The target is a recombinase.

Target sequence: MKISAADTAFSKCIREANGYTCEMCGKDGRMECSHVYSRRHRTIRWCKDNAKSLCNGCHRKWHESPVAAFKWFEGKYGSGRVELLIEQMNNRNKVSKLEEKDIAKHYREQLRILEGKRADGETGYIDFLSWQ

Starting nanobody, numbered sequentially rather than by an antibody scheme: DVQLVESGGGLVQAGGSLRLSCAASGFTYDYGTEYWGRQAPGKGREWVSGIDLFLGFTAYASSVKGRFTISRDNAKNTLYLQMNNLKPEDTALYYCARLDSGPGSGPFERYWGQGTQVTVSS

Predicted structure:
Amino acid sequence: MKISAADTAFSKCIREANGYTCEMCGKDGRMECSHVYSRRHRTIRWCKDNAKSLCNGCHRKWHESPVAAFKWFEGKYGSGRVELLIEQMNNRNKVSKLEEKDIAKHYREQLRILEGKRADGETGYIDFLSWQ
Amino acid sequence: DVQLVESGGGLVQAGGSLRLSCAASGFTYDYGTEYWGRQAPGKGREWVSGIDLFLGFTAYASSVKGRFTISRDNAKNTLYLQMNNLKPEDTALYYCARLDSGPGSGPFERYWGQGTQVTVSS
């Protein structure tokens, strides 16, 4: 599966919004953007509710224990949010190459906003606008 | 009110053991993450070990792996750090912390204890 400009910008937004802190173990530093439902599901691939900021070790645990990882997500965010993601995942609308370029543009702008707030001294989680 | 209170620090000889406790109160959710950090004199904060409160997944810094064990007693709402084979390099103020985002929320709050001193003599 090829990583696009939209994927790169989205990943940076997820990690920056969480202050480069692991949502599972609390470690700070290098973080990865971990998808709850696979990136193959393009109608939720760039949805912020479908991604977590995790360190490498917890990201590995996420992939090694997908049933446990899904239970963690459902317990943390509630069944209602999971149902909304499933509903959108099953949406047959296509995400075109043109829309994907717009998604990249959107998350680059969100990233500039997030980085600006960090430079101004904001700590903790900083929210941003999800495309999807 | 949210509160984290550490205890169990002290002076110990190299090779010895200590068990730290962190009593938590004021939290209403089982979905957070708790962790231990430490700060040695003249150094920044160092993450030591973390535990996910929902599934109990644990993680350790490479410097303590195999010597320290994180655990939690959910009935007592208390986080523990069992520290074995202590070294002078482990000397630091040890503090517990919690990341609490609550169900269905993106924003999270980070809470800190005041810390408990651990001093390891050579």

Every structure and binding outcome here is computed, not measured.

Round 1 makes two neighboring substitutions in the nanobody's CDR3 loop, Gly102Asp + Pro103Val. Both original residues only graze the target's Lys76. According to the prediction, the variant binds worse than the starting design, so both are dropped. Asp102 finds no lasting partner, and Val103 merely skims the target from Gly75 to Gly78. Glycine and proline strongly influence how a loop bends, so replacing them may disturb its shape for little return.

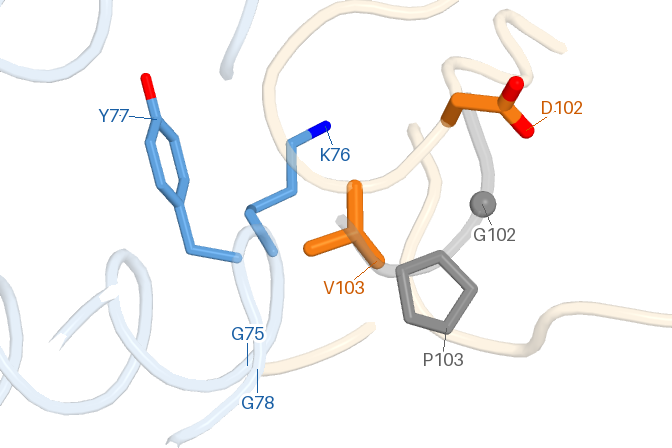
Gly102Asp + Pro103Val, with old side chains in gray, new ones in orange, and target residues Gly75, Lys76, Tyr77 and Gly78 in blue. Only one of the repeated predictions is pictured each time, with dashes for its possible hydrogen bonds; the discussion ignores those that don't recur across predictions.

Round 2 moves to CDR2 with Ile51Leu + Leu55Trp. Ile51 hardly reaches the target's Met24, while Leu55 rests against its helical residues Ala68 and Trp72. With the pair in place, the binder is predicted to fall far short of the starting design, which stays. No reliable bound structure emerges. Tryptophan may be too bulky to sit against that helix, although the two substitutions are not tested separately.

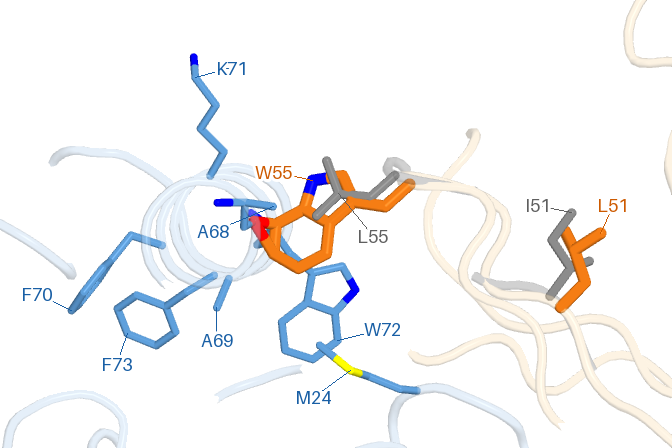
Ile51Leu + Leu55Trp beside the target's Met24 and the stretch from Ala68 to Phe73.

Round 3 combines Gly50Trp + Ser105Arg. Gly50, in CDR2, brushes the target's Cys25, and Ser105, in CDR3, brushes its Tyr77. The computed verdict: a large loss in affinity, and neither is kept. The variant cannot be placed on the target with confidence. A large ring where there was no side chain could crowd the interface, but the arginine may also contribute.

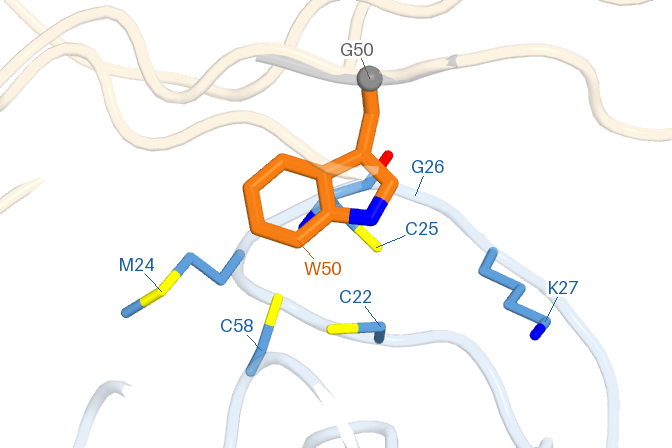
Gly50Trp laid onto the earlier design's pose, near target residues including Met24, Cys25 and Gly26.

Round 4 tries Ala59Gly in CDR2, where alanine's methyl group nestles against the target's Cys25. After this substitution, the predicted affinity is far lower, so alanine stays. The binding position becomes uncertain. Glycine both removes a small hydrophobic contact and loosens the backbone, and either could account for the loss.

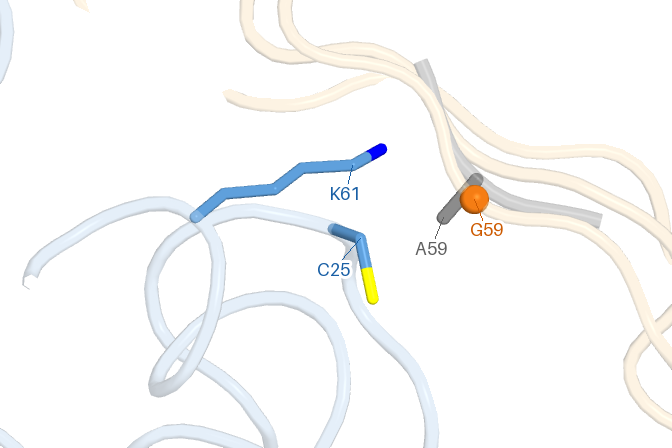
Ala59Gly with the target's Cys25 and Lys61.

Round 5 changes the adjacent CDR2 residue with Thr58Trp. Thr58 hydrogen-bonds through its backbone to the target's Lys61. In the model, the substitution appears to impair binding severely, and the starting design remains the best so far. There is no dependable complex to inspect. Tryptophan has the same backbone atoms, but its bulk may keep them from lining up with the lysine.

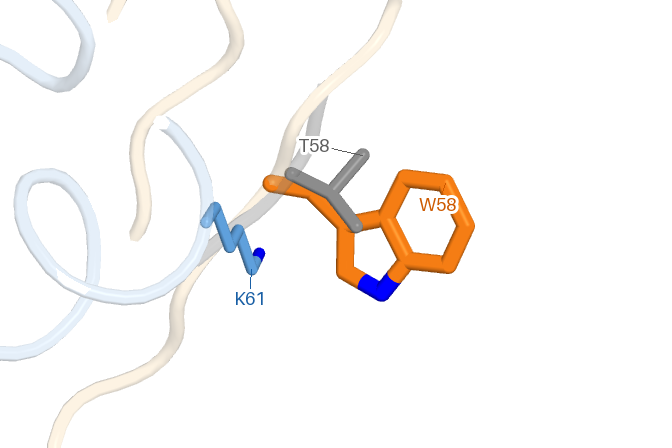
Thr58Trp next to the target's Lys61.

Round 6 brings Thr33Val + Pro107Ser. In CDR1, Thr33 hydrogen-bonds to the target's backbone at Glu23 and Met24 and lies against Met24 and Cys25. In CDR3, Pro107 leans on the target's Tyr125. According to the prediction, this variant binds better than the starting design, and both substitutions carry forward.

Val33 gives up the hydrogen bonds but keeps the packing, while Ser107 retains only a glancing contact with Tyr125. Valine is nearly threonine's shape, with a methyl in place of the hydroxyl, and may better suit the sulfur-containing side chains of Met24 and Cys25. Still, the contacts do not clearly explain the gain, and neither substitution can claim it alone.

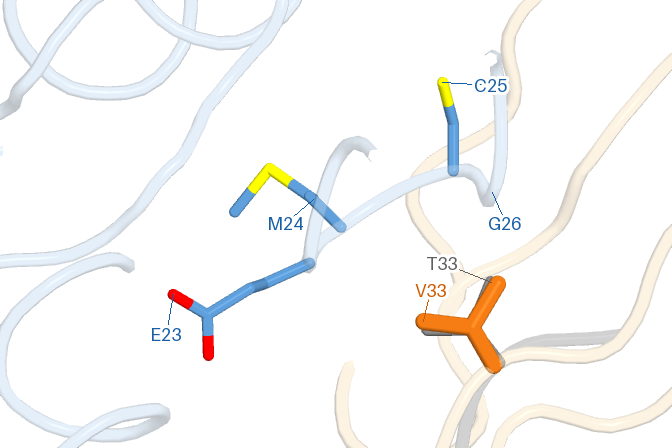
Thr33Val against the target's Glu23, Met24, Cys25 and Gly26.

Round 7 tests Phe54Gly in CDR2, where the phenyl ring lies across the target's Lys71, Trp72 and Gly75. With glycine in place, the binder is expected to underperform the best design so far, and Phe54 is retained. Gly54 makes no consistent contact, which suggests that covering this face of the target's helix is worthwhile.

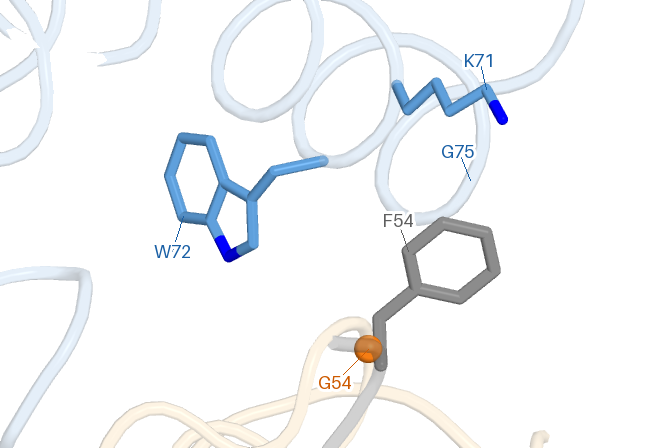
Phe54Gly beside the target's Lys71, Trp72 and Gly75.

Round 8 makes Gly50Pro at the CDR2 glycine that lightly touches the target's Cys25. The modelled result: a large drop in affinity, so glycine stays. No trustworthy binding arrangement is found. Both proline and the tryptophan of round 3 add bulk and restrict the backbone, so this position may need glycine's small size or its flexibility.

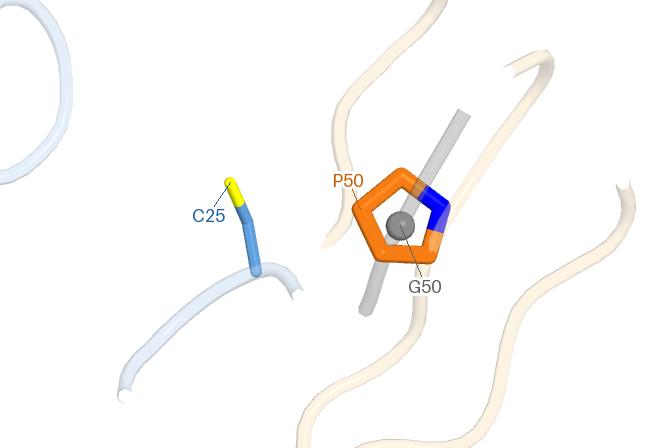
Gly50Pro near the target's Cys25.

Round 9 introduces Gly104Glu in CDR3, where the glycine's backbone hydrogen-bonds to the backbone of the target's Lys76. After the change, computed affinity is lower than for the best design so far, and it is discarded. Glu104 loses that bond and only grazes the target's Arg81, forming no salt bridge despite the opposite charges. Glycine probably allows the close approach that the two backbones need.

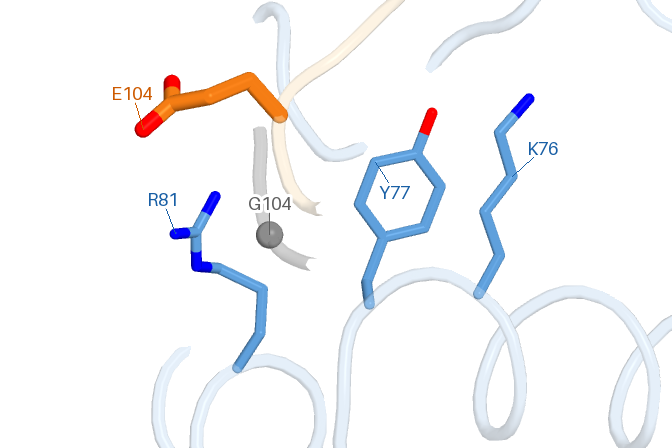
Gly104Glu with the target's Lys76, Tyr77 and Arg81.

Round 10 turns to CDR1 with Tyr35Val. The tyrosine sits against the target's Gly26. The substitution appears to weaken predicted binding, so Tyr35 remains. Val35 still packs there, so the contacts alone do not explain the result. Perhaps a broad aromatic ring covers glycine's exposed backbone better than a short, branched side chain can.

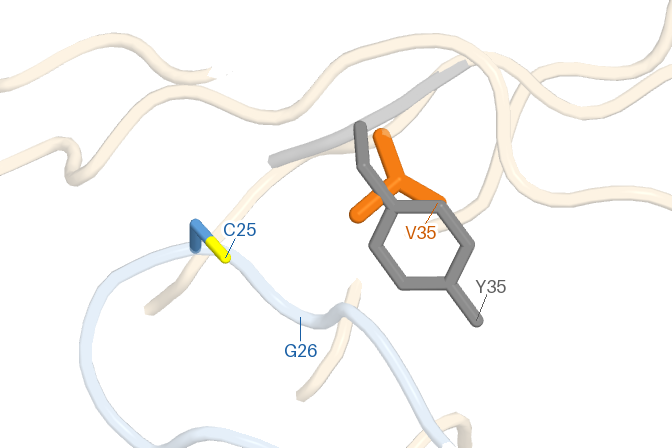
Tyr35Val beside the target's Cys25 and Gly26.

Round 11 pairs Val33Ile + Leu99Gly. Val33 in CDR1 contacts the target's Met24 and Cys25, and Leu99 in CDR3 skims its Thr21, Cys22 and Gly26. The prediction has this variant binding worse than the best design so far, and it is set aside. Ile33 keeps Met24 but loses Cys25, Gly99 has no stable contact, and the binder's Phe108 comes away from the target's Asn18. Isoleucine may fit less neatly, or removing leucine may leave nearby residues unsupported.

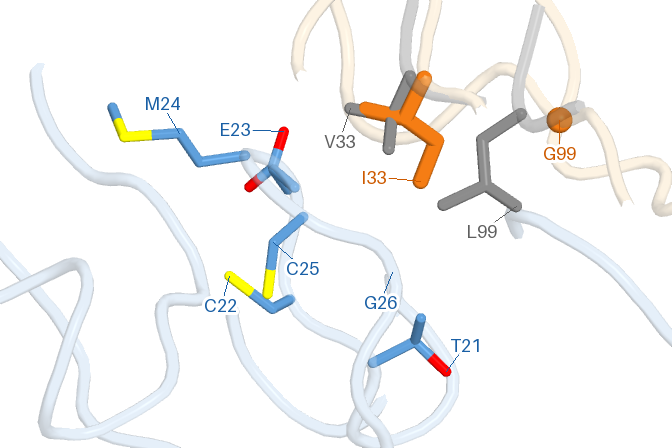
Val33Ile + Leu99Gly along the target loop from Thr21 to Gly26.

Round 12 tries Asp52Leu + Ser105Thr. Asp52 in CDR2 hydrogen-bonds to the target's Trp72, and Ser105 in CDR3 now rests on its Tyr77. With both in place, the binder is predicted to trail the best design so far, so neither survives. Leu52 packs against Met24 and Trp72 without the hydrogen bond, and Thr105 only brushes Tyr77 and Arg81. The binder's Ser101 also loses a hydrogen bond to the target's Lys76. The added hydrophobic contact seems not to repay these losses, though the blame cannot be divided.

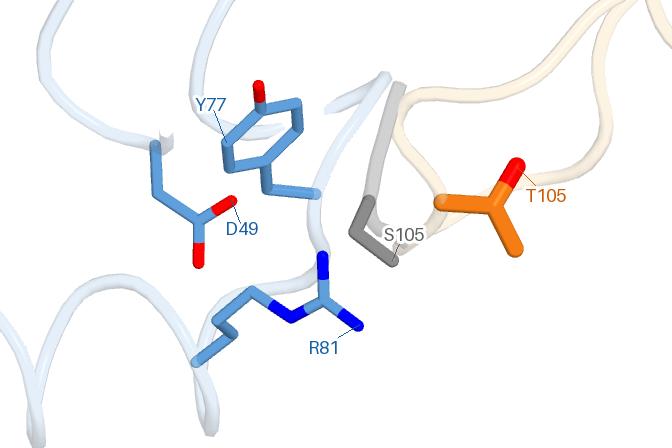
Ser105Thr with the target's Asp49, Tyr77 and Arg81.

Round 13 combines Ile51Leu + Pro103Gln, in CDR2 and CDR3. The original residues make faint contact with the target's Met24 and Lys76, respectively. The computed outcome: a loss in affinity, and the pair is dropped. Leu51 still hardly touches Met24, while Gln103 packs more fully against Lys76, so the contacts offer no explanation. Both variants that replace Pro103 fare worse, hinting that its rigidity helps the loop, but neither changes it alone.

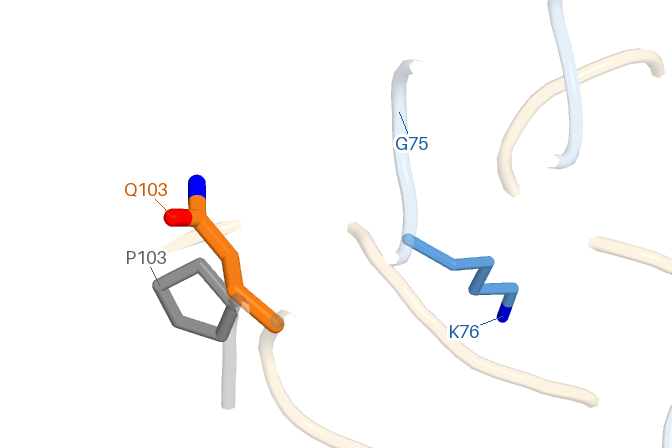
Pro103Gln next to the target's Gly75 and Lys76.

Round 14 makes Gly106Asn in CDR3, where glycine sits just within reach of the target's Tyr77 and Tyr125. After this substitution, the predicted affinity is far higher, and the variant becomes the best design so far.

Asn106 hydrogen-bonds to the target's Asp49 and settles against Tyr125. Elsewhere, the backbones of the binder's Tyr31 and Gly104 gain hydrogen bonds to the target's Lys76 and Arg81, respectively, and Ser107 closes in on Tyr125. In exchange, the binder's Leu55 leaves Ala68 and its Ser101 loses the bond to Lys76. Asparagine's amide can both donate and accept hydrogen bonds, and it probably anchors the loop to a polar patch that glycine could not use.

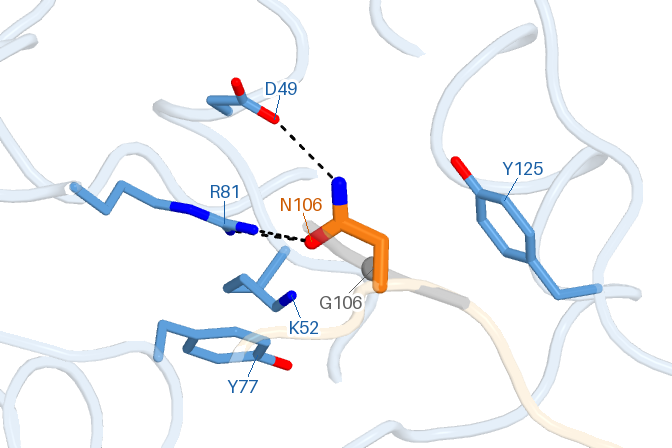
Gly106Asn among the target's Asp49, Lys52, Tyr77, Arg81 and Tyr125.

Round 15 tests Phe54Asn + Arg110Asn. Phe54 in CDR2 now lies on the target's Gly75, while Arg110 in CDR3 hydrogen-bonds to its Thr21 and forms a salt bridge with its Asp28. In the model, the pair appears to impair binding greatly, and both are rejected. The bound position is too uncertain to read. Asparagine offers neither phenylalanine's ring nor arginine's reach and charge, so the binder may lose its hold in two places at once.

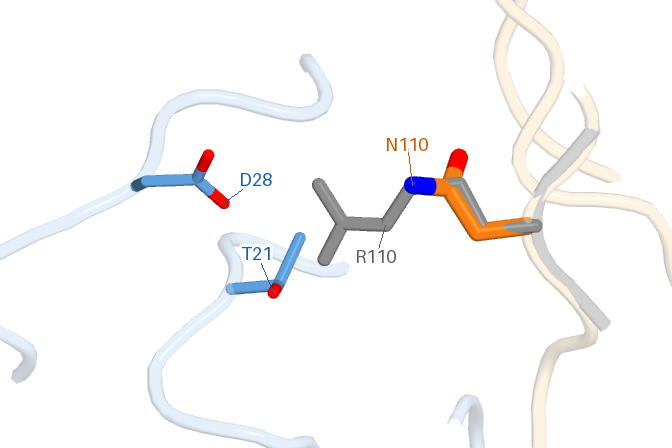
Arg110Asn laid onto the earlier design's pose, with the target's Thr21 and Asp28.

Round 16 tries Phe108Trp in CDR3. Phe108 sits against the target's Asn18, Gly124 and Tyr125 and shares a backbone-to-backbone hydrogen bond with Tyr125. According to the prediction, the variant binds better than the best design so far, and it carries forward.

Trp108 preserves those contacts, extends to the target's Thr21 and adds a hydrogen bond to Asn18. The binder's Asp52 gains a salt bridge with the target's Lys76, and its Glu109 gains packing and a hydrogen bond with Thr123, although Ser107 slips off Tyr125. Tryptophan likely suits this partly polar site because it supplies both a wider ring and an NH donor.

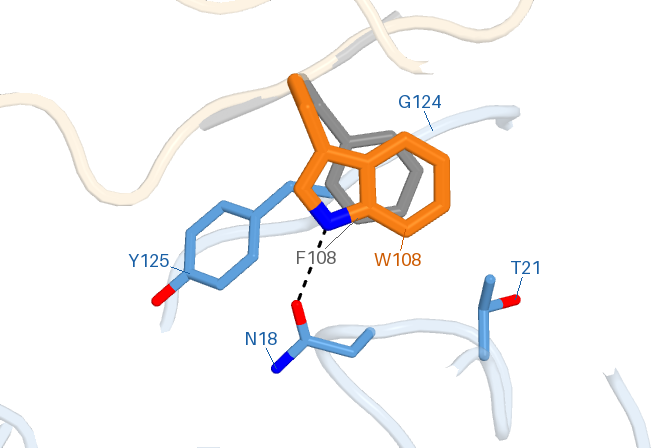
Phe108Trp against the target's Asn18, Thr21, Gly124 and Tyr125.

Round 17 makes Asp52Arg in CDR2. The aspartate rests against and hydrogen-bonds to the target's Trp72, besides pairing with its Lys76. With arginine in place, the binder is predicted to fall far behind the best design so far, so Asp52 stays. Arg52 packs against Met24 and Trp72 but makes neither polar interaction. Hydrogen bonds also disappear from the binder's Tyr31, Asn106 and Glu109 to the target's Lys76, Arg81 and Thr123, respectively. As with leucine in round 12, packing seems a poor replacement for aspartate's bonding, and a positive charge near Lys76 probably adds repulsion.

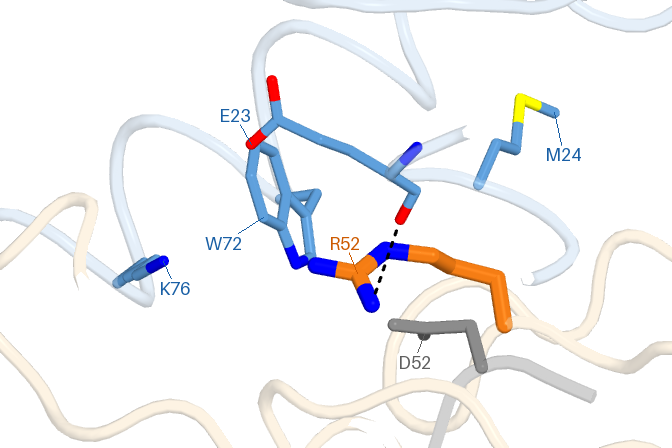
Asp52Arg with the target's Glu23, Met24, Trp72 and Lys76.

The best design overall is the one from round 16, carrying Thr33Val + Gly106Asn + Pro107Ser + Phe108Trp. It is predicted to bind far better than the starting nanobody, and its interface is modelled with confidence.

Final sequence: DVQLVESGGGLVQAGGSLRLSCAASGFTYDYGVEYWGRQAPGKGREWVSGIDLFLGFTAYASSVKGRFTISRDNAKNTLYLQMNNLKPEDTALYYCARLDSGPGSNSWERYWGQGTQVTVSS

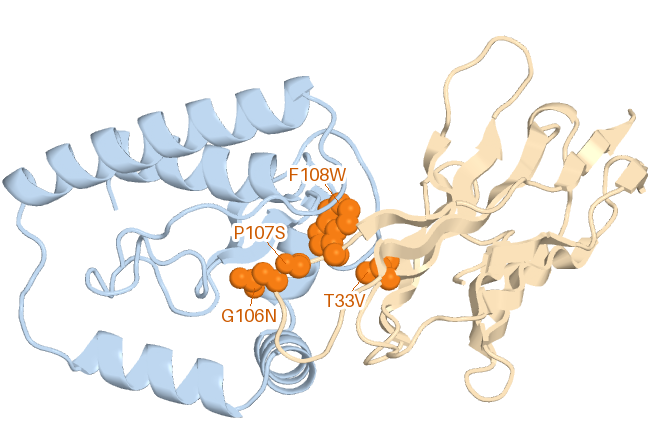
The whole final complex, with the target in pale blue, the binder in pale orange and the side chains that differ from the start as orange spheres.

For this target, the predictions favor a CDR3 that combines hydrogen bonding with close packing. The clearest gains come from asparagine at 106, which in the final complex bonds to the target's Asp49 and Arg81, and tryptophan at 108, set against its Asn18, Thr21, Gly124 and Tyr125. Glycine at 104 pairs with the target's backbone at Lys76. Arginine at 110 complements the target's Asp28, though its contribution is never isolated.

Around the target's Met24 to Gly26 loop, the favored binder has compact residues at Val33, Gly50 and Ala59, with an aromatic ring at Tyr35. Valine's advantage is seen only together with Ser107, and the contacts made here by the binder's Trp47 and Phe57 go untested. Against the target helix bearing Trp72 and Lys76, the predictions favor a short acidic side chain at binder position 52, backed by the hydrophobic Phe54 and Leu55.

The predictions argue against a positive charge at binder position 52, tryptophan at 58, replacing the glycines at 50 and 104, and trimming the side chains at 35, 54 or 59. Extra bulk at 55 and the loss of Pro103 also look unfavorable, though that evidence comes only from paired substitutions.